Engineer: The target, a DUF2141 domain-containing protein from Brevundimonas, presents strands and loops where greasy side chains sit among charges and backbone groups. How does a helical minibinder cover the former while satisfying the latter?

The target is: MFHPAALIAAAILFAPPAVAGQSDPTASVRLTFETGAQTGAVMVALYDQATYAEGAPIRSARIDVAAGEASVAFDGLADADYAVKAFHDVNGNGRMDTNPFGLPIEPFAFSNNAVGNMGPADWDRARLPVSGQTVQTINIR

The starting binder is: SEEELEKELFGMMFKHMELKFAVYSYFIKNGGDPNSEAFQLVMKLIQKDQDDYMEKMEKRKEEEQ

Here is the predicted structure of the unmutated complex.
């Protein structure tokens, strides 16, 4: 005679563990910017693959370079690839200064220190895998 | 929220920058003159759109405070 307890034990062994917070995104990326001028602010935008080319950033930050800041962290990220666009507003006017042709003249940069060809660095060059506590130094001179 | 407004602001700043570079690159590759009235008008219109957008976002930020 089989007891009902054997069926209950099998069901318990098959049930997936339910641990609070395992589905919560816990990765982070810490970005440190190397600037040429110690003035103004670095404006930072974080993108994922869906948003990098034509979408809005999923996170943003301002690094107050004039106050001595150089780094920012983005927490609460899923394990995924991300990309960074950054711009150094050297004079702190909140605007992107331009030359007489209307082209931006202030420094800008992308994750992996990727370089664009008359445009943003493409996703394949800029994407940064993020899991756990990821760090990167970006040169924005 | 202020965070959402900042993301929209930074996103549009980068889009305007990228558009300016794309238009410039297209003109140069096709033998265009960056001193021409046509090029200067296009770049001026892009800049005006950016300026108008920045003013709109600043007003929204003040109204949400």
């Amino acid at each position: 005679m089989f007891h009902p307890a054997a069926l209950i034990a099998a069901a318990i062994l098959f049930a997936p563990p339910a641990v609070a917070g395992q589905s919560d995104p816990t990765a982070s990326v810490r970005l440190t910017f190397e600037t040429g001028a110690q003035t103004g602010a670095v404006m930072v935008a974080l993108y994922d693959q869906a948003t990098y080319a034509e979408g809005a950033p999923i996170r943003s930050a301002r690094i107050d370079v004039a106050a001595g800041e150089a780094s920012v962290a983005f927490d609460g990220l899923a394990d995924a690839d991300y990309a960074v666009k950054a711009f150094h507003d050297v004079n702190g006017n909140g605007r992107m200064d331009t030359n007489p042709f209307g082209l931006p003249i202030e420094p800008f940069a992308f994750s992996n220190n990727a370089v664009g060809n008359m445009g943003p660095a493409d996703w394949d060059r800029a994407r940064l895998p993020v899991s756990g506590q990821t760090v990167q130094t970006i040169n924005i001179r | 929220s202020e965070e959402e407004l900042e993301k929209e602001l930074f996103g549009m700043m980068f889009k305007h920058m990228e558009l300016k570079f794309a238009v410039y690159s297209y003109f140069i590759k096709n033998g265009g003159d960056p001193n021409s009235e046509a090029f200067q008008l296009v770049m001026k219109l892009i800049q005006k759109d950016q300026d108008d957008y920045m003013e709109k976002m600043e007003k929204r930020k003040e109204e949400e405070q």

Analyst: All structures and binding effects here come from computation, not measurement. Each mutant is made from the reference, the best design so far, and compared with it. Substituted residues are the binder's, and the partners they touch are the target's.

Engineer: What about E18D, N35Y and Q40K? Glu18 pairs with target Lys85 and touches Pro120, while Asn35 and Gln40 graze Phe101.

Analyst: Predicted affinity holds steady. Asp18 keeps both partners, suggesting a shorter acid suffices. Tyr35 rests on Phe101, and Lys40 has no lasting partner.

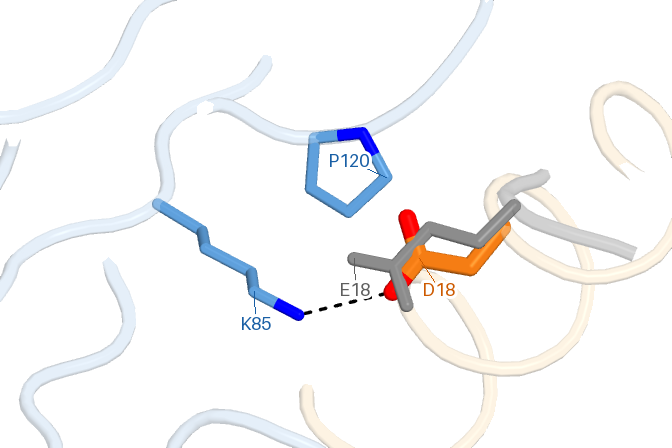
E18D beside target Lys85 and Pro120, with the old side chain gray, the new orange and target residues blue. Dashes in these pictures mark polar contacts in a single prediction; some don't hold up in repeat predictions, and the text doesn't count them.

Engineer: And F14G? Phe14 lies against target strand residues Ala45, Lys85, Ala86 and Phe87.

Analyst: Predicted affinity falls sharply, and no reliable bound structure emerges. Removing the ring probably leaves this patch uncovered, and glycine may loosen the helix.

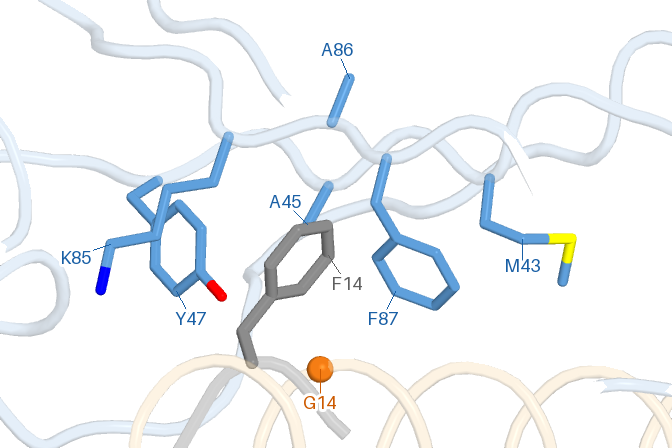
F14G amid target Ala45, Lys85, Ala86 and Phe87.

Engineer: E6Y, A22F and Y24W? Glu6 hydrogen-bonds to target Ser60, Ala22 grazes Met118, and Tyr24 covers Leu103 and Met118.

Analyst: This mutant underperforms in silico. The larger rings find no new partners and the Ser60 bond disappears, though the cause is not isolated.

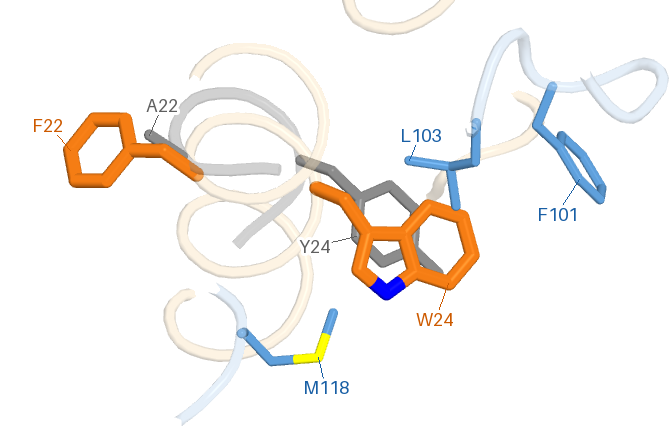
Y24W and A22F near target Phe101, Leu103 and Met118.

Engineer: What does F10I do? Phe10, in the first helix, contacts target Met43, Val44 and Ser60.

Analyst: It outperforms the start in silico and becomes the reference. Ile10 keeps only target Met43, and binder Glu6 loses its Ser60 bond, so the contacts do not explain the gain.

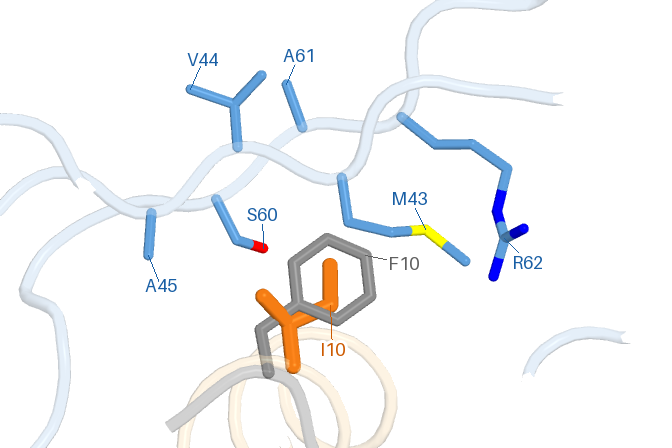
F10I beside target Met43, Val44 and Ser60.

Engineer: K7Y, I10T and M43Y? Lys7 lies along target Pro57, Arg59 and Ser60, Ile10 meets target Met43, and the binder's own Met43 touches Gly102 and Leu103.

Analyst: Predicted affinity falls steeply, despite hydrogen bonds from Tyr7 to the Pro57 backbone and Tyr43 to Thr98. Thr10 trades target Met43 for Ser60, so lost hydrophobic contact may contribute.

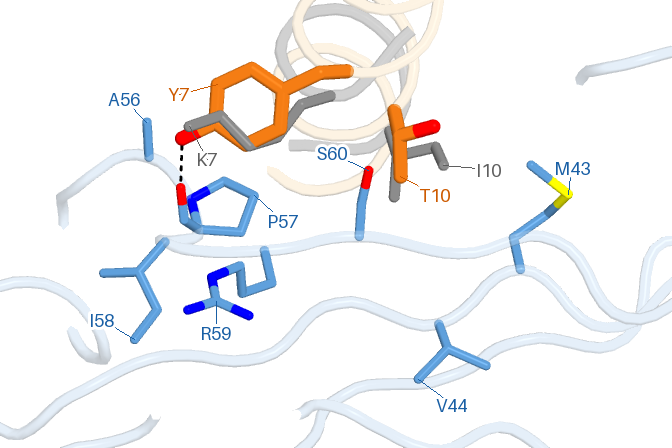
K7Y and I10T near target Met43, Pro57 and Ser60.

Engineer: How about F14L, replacing the ring over target Ala45, Lys85, Ala86 and Phe87?

Analyst: It roughly ties in silico, so Phe14 stays. Leu14 still reaches Lys85 and Phe87, and apparently supplies enough hydrophobic bulk.

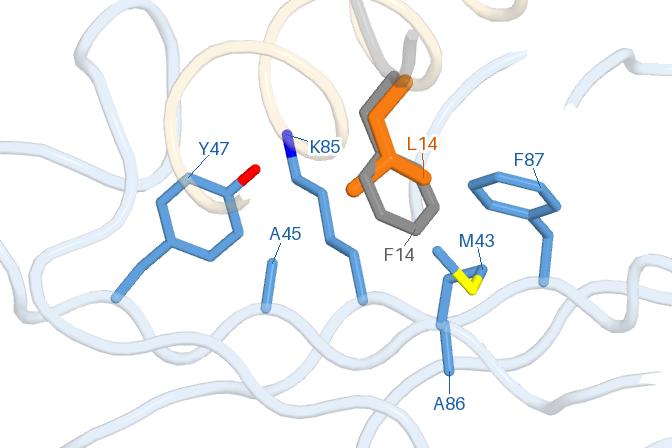
F14L amid target Ala45, Lys85 and Phe87.

Engineer: F14E, M17L and D51E? Phe14 covers that same patch, Met17 touches target Met96, Pro104 and Phe108, and Asp51 pairs with Arg95.

Analyst: The mutant underperforms badly in silico, with no dependable placement on the target. Burying an acid at position 14 is a plausible cause, but the other substitutions may contribute.

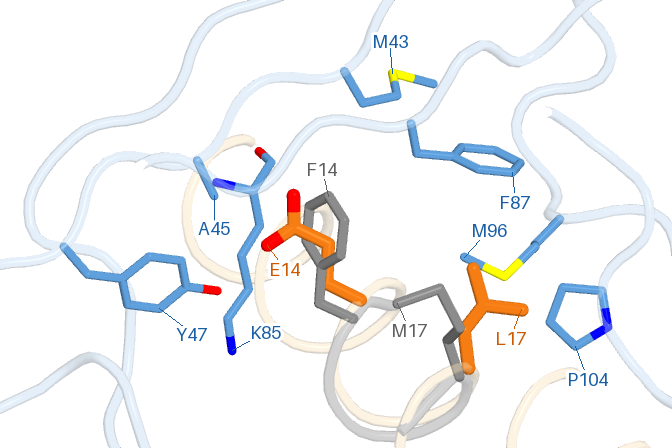
F14E and M17L laid onto the reference's pose, near target Phe87, Met96 and Pro104.

Engineer: E6D alone? Glu6 now only brushes target Ser60 and Arg62.

Analyst: Predicted affinity hardly moves. Asp6 forms a salt bridge with Arg62, perhaps offset as binder Lys61 nears that same positive charge and Ile10 leaves target Met43.

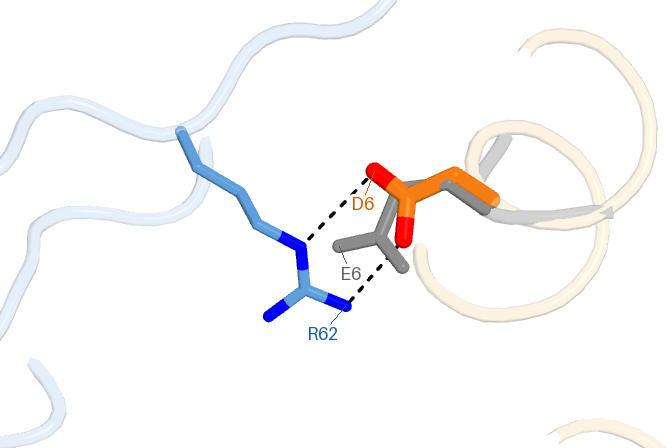
E6D beside target Arg62.

Engineer: M13E, K20R and Y24W? Met13 contacts target Met43 and Phe87, Lys20 skims the loop around Gly102, and Tyr24 covers Leu103 and Met118.

Analyst: The result is level in silico. Glu13 and Arg20 hydrogen-bond to the backbones of Met96 and Gly102 respectively, and Trp24 adds Phe101. The cost of stripping water from the acid may cancel these gains.

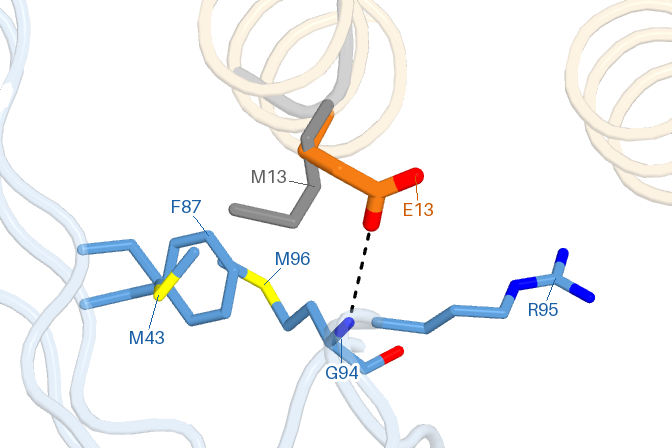
M13E near target Met43, Phe87 and Met96.

Engineer: E6M, F14V and M43S? Glu6 grazes target Ser60 and Arg62, Phe14 covers the strand patch, and binder Met43 meets Gly102 and Leu103.

Analyst: A large fall in predicted affinity follows. Val14 keeps the same partners as leucine, but binder Met17 and Phe21 lose loop contacts, and Ser43 scarcely reaches Gly102. The smaller side chains may together unsettle the interface.

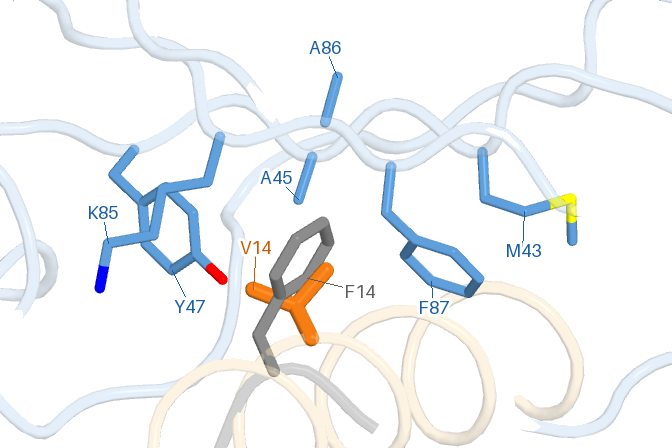
F14V amid target Ala45, Lys85 and Phe87.

Engineer: M13F, K15G and S25P? Met13 touches target Met43 and Phe87, Lys15 skims Glu54 through Ala56, and Ser25 meets Met118.

Analyst: This one underperforms heavily in silico. Phe13 reaches Phe87, Arg95 and Met96, and Pro25 keeps Met118, but binder Phe21 loses Leu103. Glycine and proline probably destabilize the first helix.

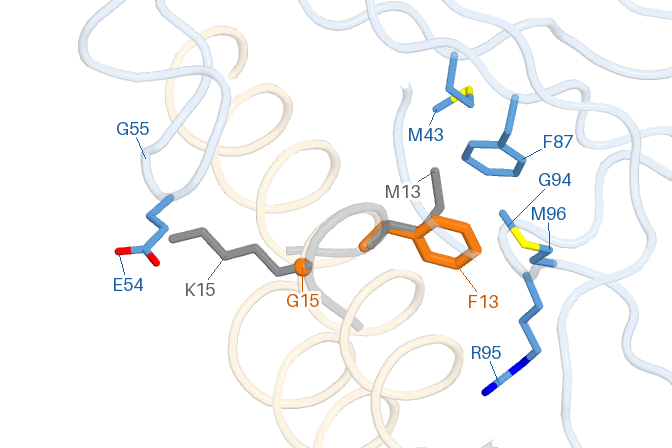
M13F and K15G near target Glu54, Phe87, Arg95 and Met96.

Engineer: G11I, Y24W and F39V? Gly11 lightly touches target Tyr47 and Pro57, Tyr24 covers Leu103 and Met118, and Phe39, in the second helix, meets Phe101.

Analyst: Predicted affinity falls a long way. Trp24 keeps its partners, but Val39 loses Phe101. Ile11 takes up Pro57 while binder Lys7 loses its contacts, which suggests crowding.

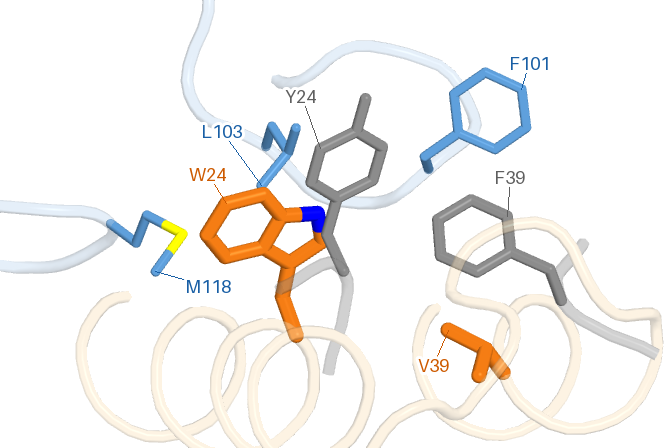
Y24W and F39V near target Phe101, Leu103 and Met118.

Engineer: E18D, P34L and Q40K? Glu18 pairs with target Lys85, Pro34 in the binder's loop rests on Phe101, and Gln40 grazes Pro100 and Phe101.

Analyst: Little changes in silico. Asp18 keeps the salt bridge and Leu34 keeps Phe101, so the replacements seem to do equivalent work.

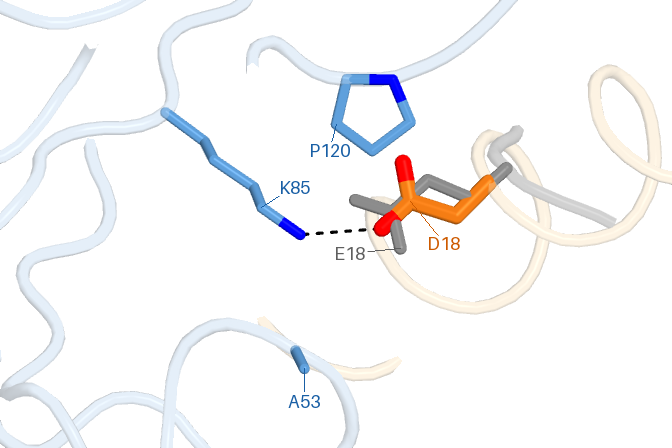
E18D beside target Ala53, Lys85 and Pro120.

Engineer: K7Q, M13E and E18D? Lys7 lies along target Pro57, Arg59 and Ser60, Met13 meets target Met43 and Phe87, and Glu18 contacts Lys85 and Pro120.

Analyst: Predicted affinity falls. Glu13 again bonds to the Met96 backbone, but Gln7 only brushes Ser60 and Asp18 loses Pro120. Both acids appear in neutral mutants, which casts suspicion on Gln7 without isolating it.

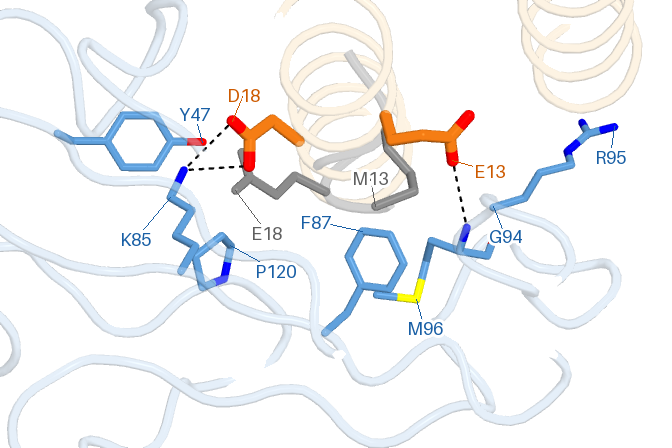
M13E and E18D near target Lys85, Phe87, Met96 and Pro120.

Engineer: F14R, F21Y and N35D? Phe14 covers the strand patch, Phe21 contacts target Leu103, Pro104, Phe108 and Met118, and Asn35 meets Phe101.

Analyst: The mutant underperforms by a wide margin in silico, and its placement is uncertain. Arg14 probably suits a largely hydrophobic patch beside target Lys85 poorly.

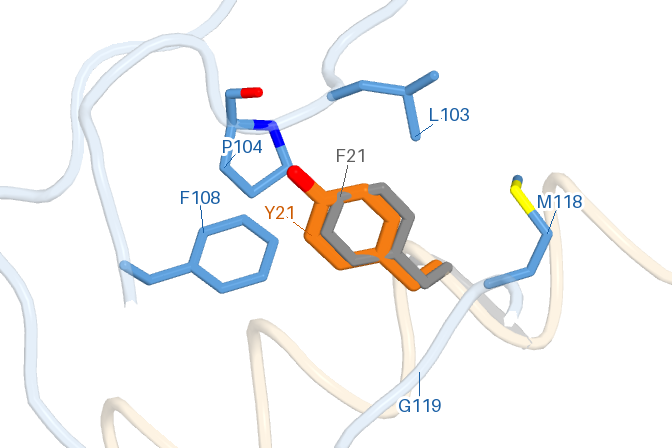
F21Y laid onto the reference's pose, near target Leu103, Phe108 and Met118.

Engineer: K20R, F21Y and F39Y? Lys20 skims the target's Gly102 loop, Phe21 has those same partners, and Phe39 rests on Phe101.

Analyst: Predicted affinity rises, and all three join Ile10 in the reference. Arg20 and Tyr39 hydrogen-bond to the backbones of Gly102 and Phe101 respectively, while Tyr21 adds Gly119. Securing the loop while keeping aromatic contact plausibly helps, though no single substitution can take the credit.

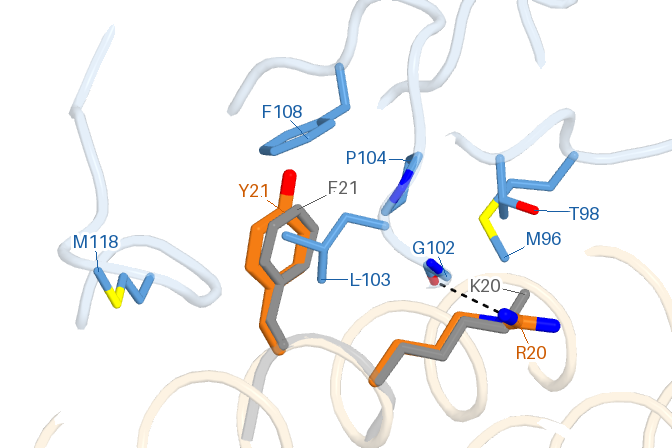
F21Y and K20R near target Gly102, Leu103, Phe108 and Met118.

Engineer: G11L, M17W and Q47I? Gly11 grazes target Tyr47 and Pro57, Met17 contacts Met96, Pro104 and Phe108, and Gln47 brushes Arg95 and Thr98.

Analyst: It underperforms severely in silico, although Trp17 additionally reaches Phe87, Phe110, Gly119 and Pro120. Leu11 settles on Ala56 and Pro57, and binder Lys7 again loses Pro57 and Arg59. The added bulk may distort the fit.

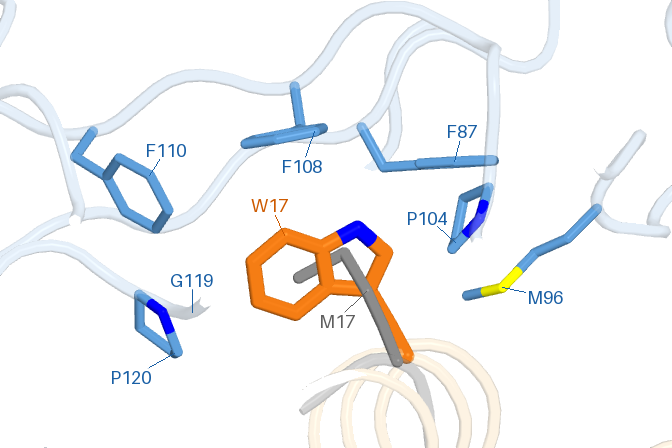
M17W amid target Phe87, Met96, Pro104, Phe108 and Phe110.

Engineer: M13N, K15Y and P34L? Met13 touches target Met43 and Phe87, Lys15 skims Glu54 through Ala56, and Pro34 meets Phe101.

Analyst: This mutant outperforms the reference in silico and replaces it. Asn13 contacts Phe87 and Arg95 and hydrogen-bonds to the Gly94 and Met96 backbones. Tyr15 has no lasting partner, and Leu34 keeps Phe101. A neutral amide satisfying the loop backbone is a likely explanation, though not an isolated one.

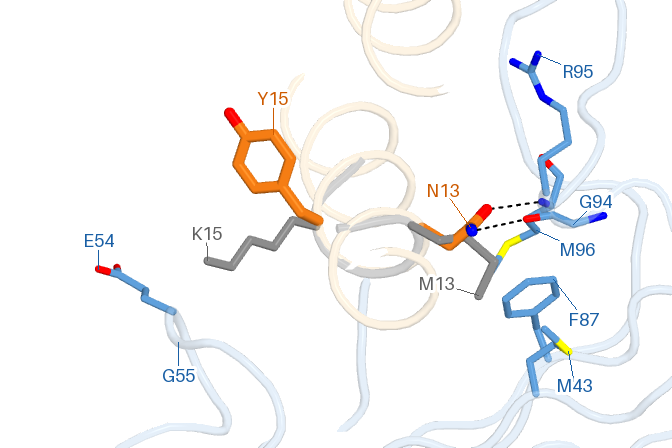
M13N and K15Y near target Glu54, Phe87, Gly94 and Met96.

Engineer: Which design is best overall?

Analyst: The one carrying F10I, M13N, K15Y, K20R, F21Y, P34L and F39Y. It far outperforms the start in silico, with a confidently predicted interface.

Its sequence is: SEEELEKELIGMNFYHMELRYAVYSYFIKNGGDLNSEAYQLVMKLIQKDQDDYMEKMEKRKEEEQ

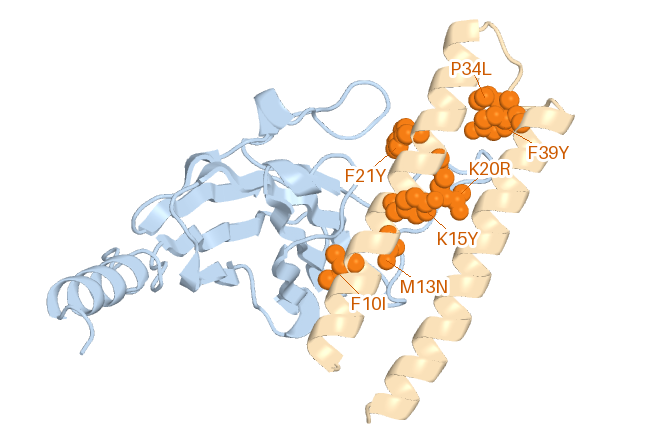
The final complex, with the target pale blue, the binder pale orange and side chains that differ from the start as orange spheres.

Engineer: So what does this target want from a binder?

Analyst: The predictions favor a hydrophobic face on the first helix: isoleucine at 10 against target Met43, phenylalanine or leucine at 14 against Phe87, methionine at 17 against Met96, and an aromatic ring at 21 against Leu103 and Phe108. Either acid at 18 can pair with target Lys85. They also favor hydrogen-bond donors facing the target's loop backbone, namely binder Asn13, Arg20 and Tyr39, although each arrives with other substitutions.

They disfavor glycine at 14. Less certainly, since the evidence comes from combined substitutions, they disfavor charge or valine at 14, bulk at 11, tryptophan at 17, helix breakers in the first helix, and losing Lys7 or the ring at 39. Extra contacts alone do not ensure higher predicted affinity.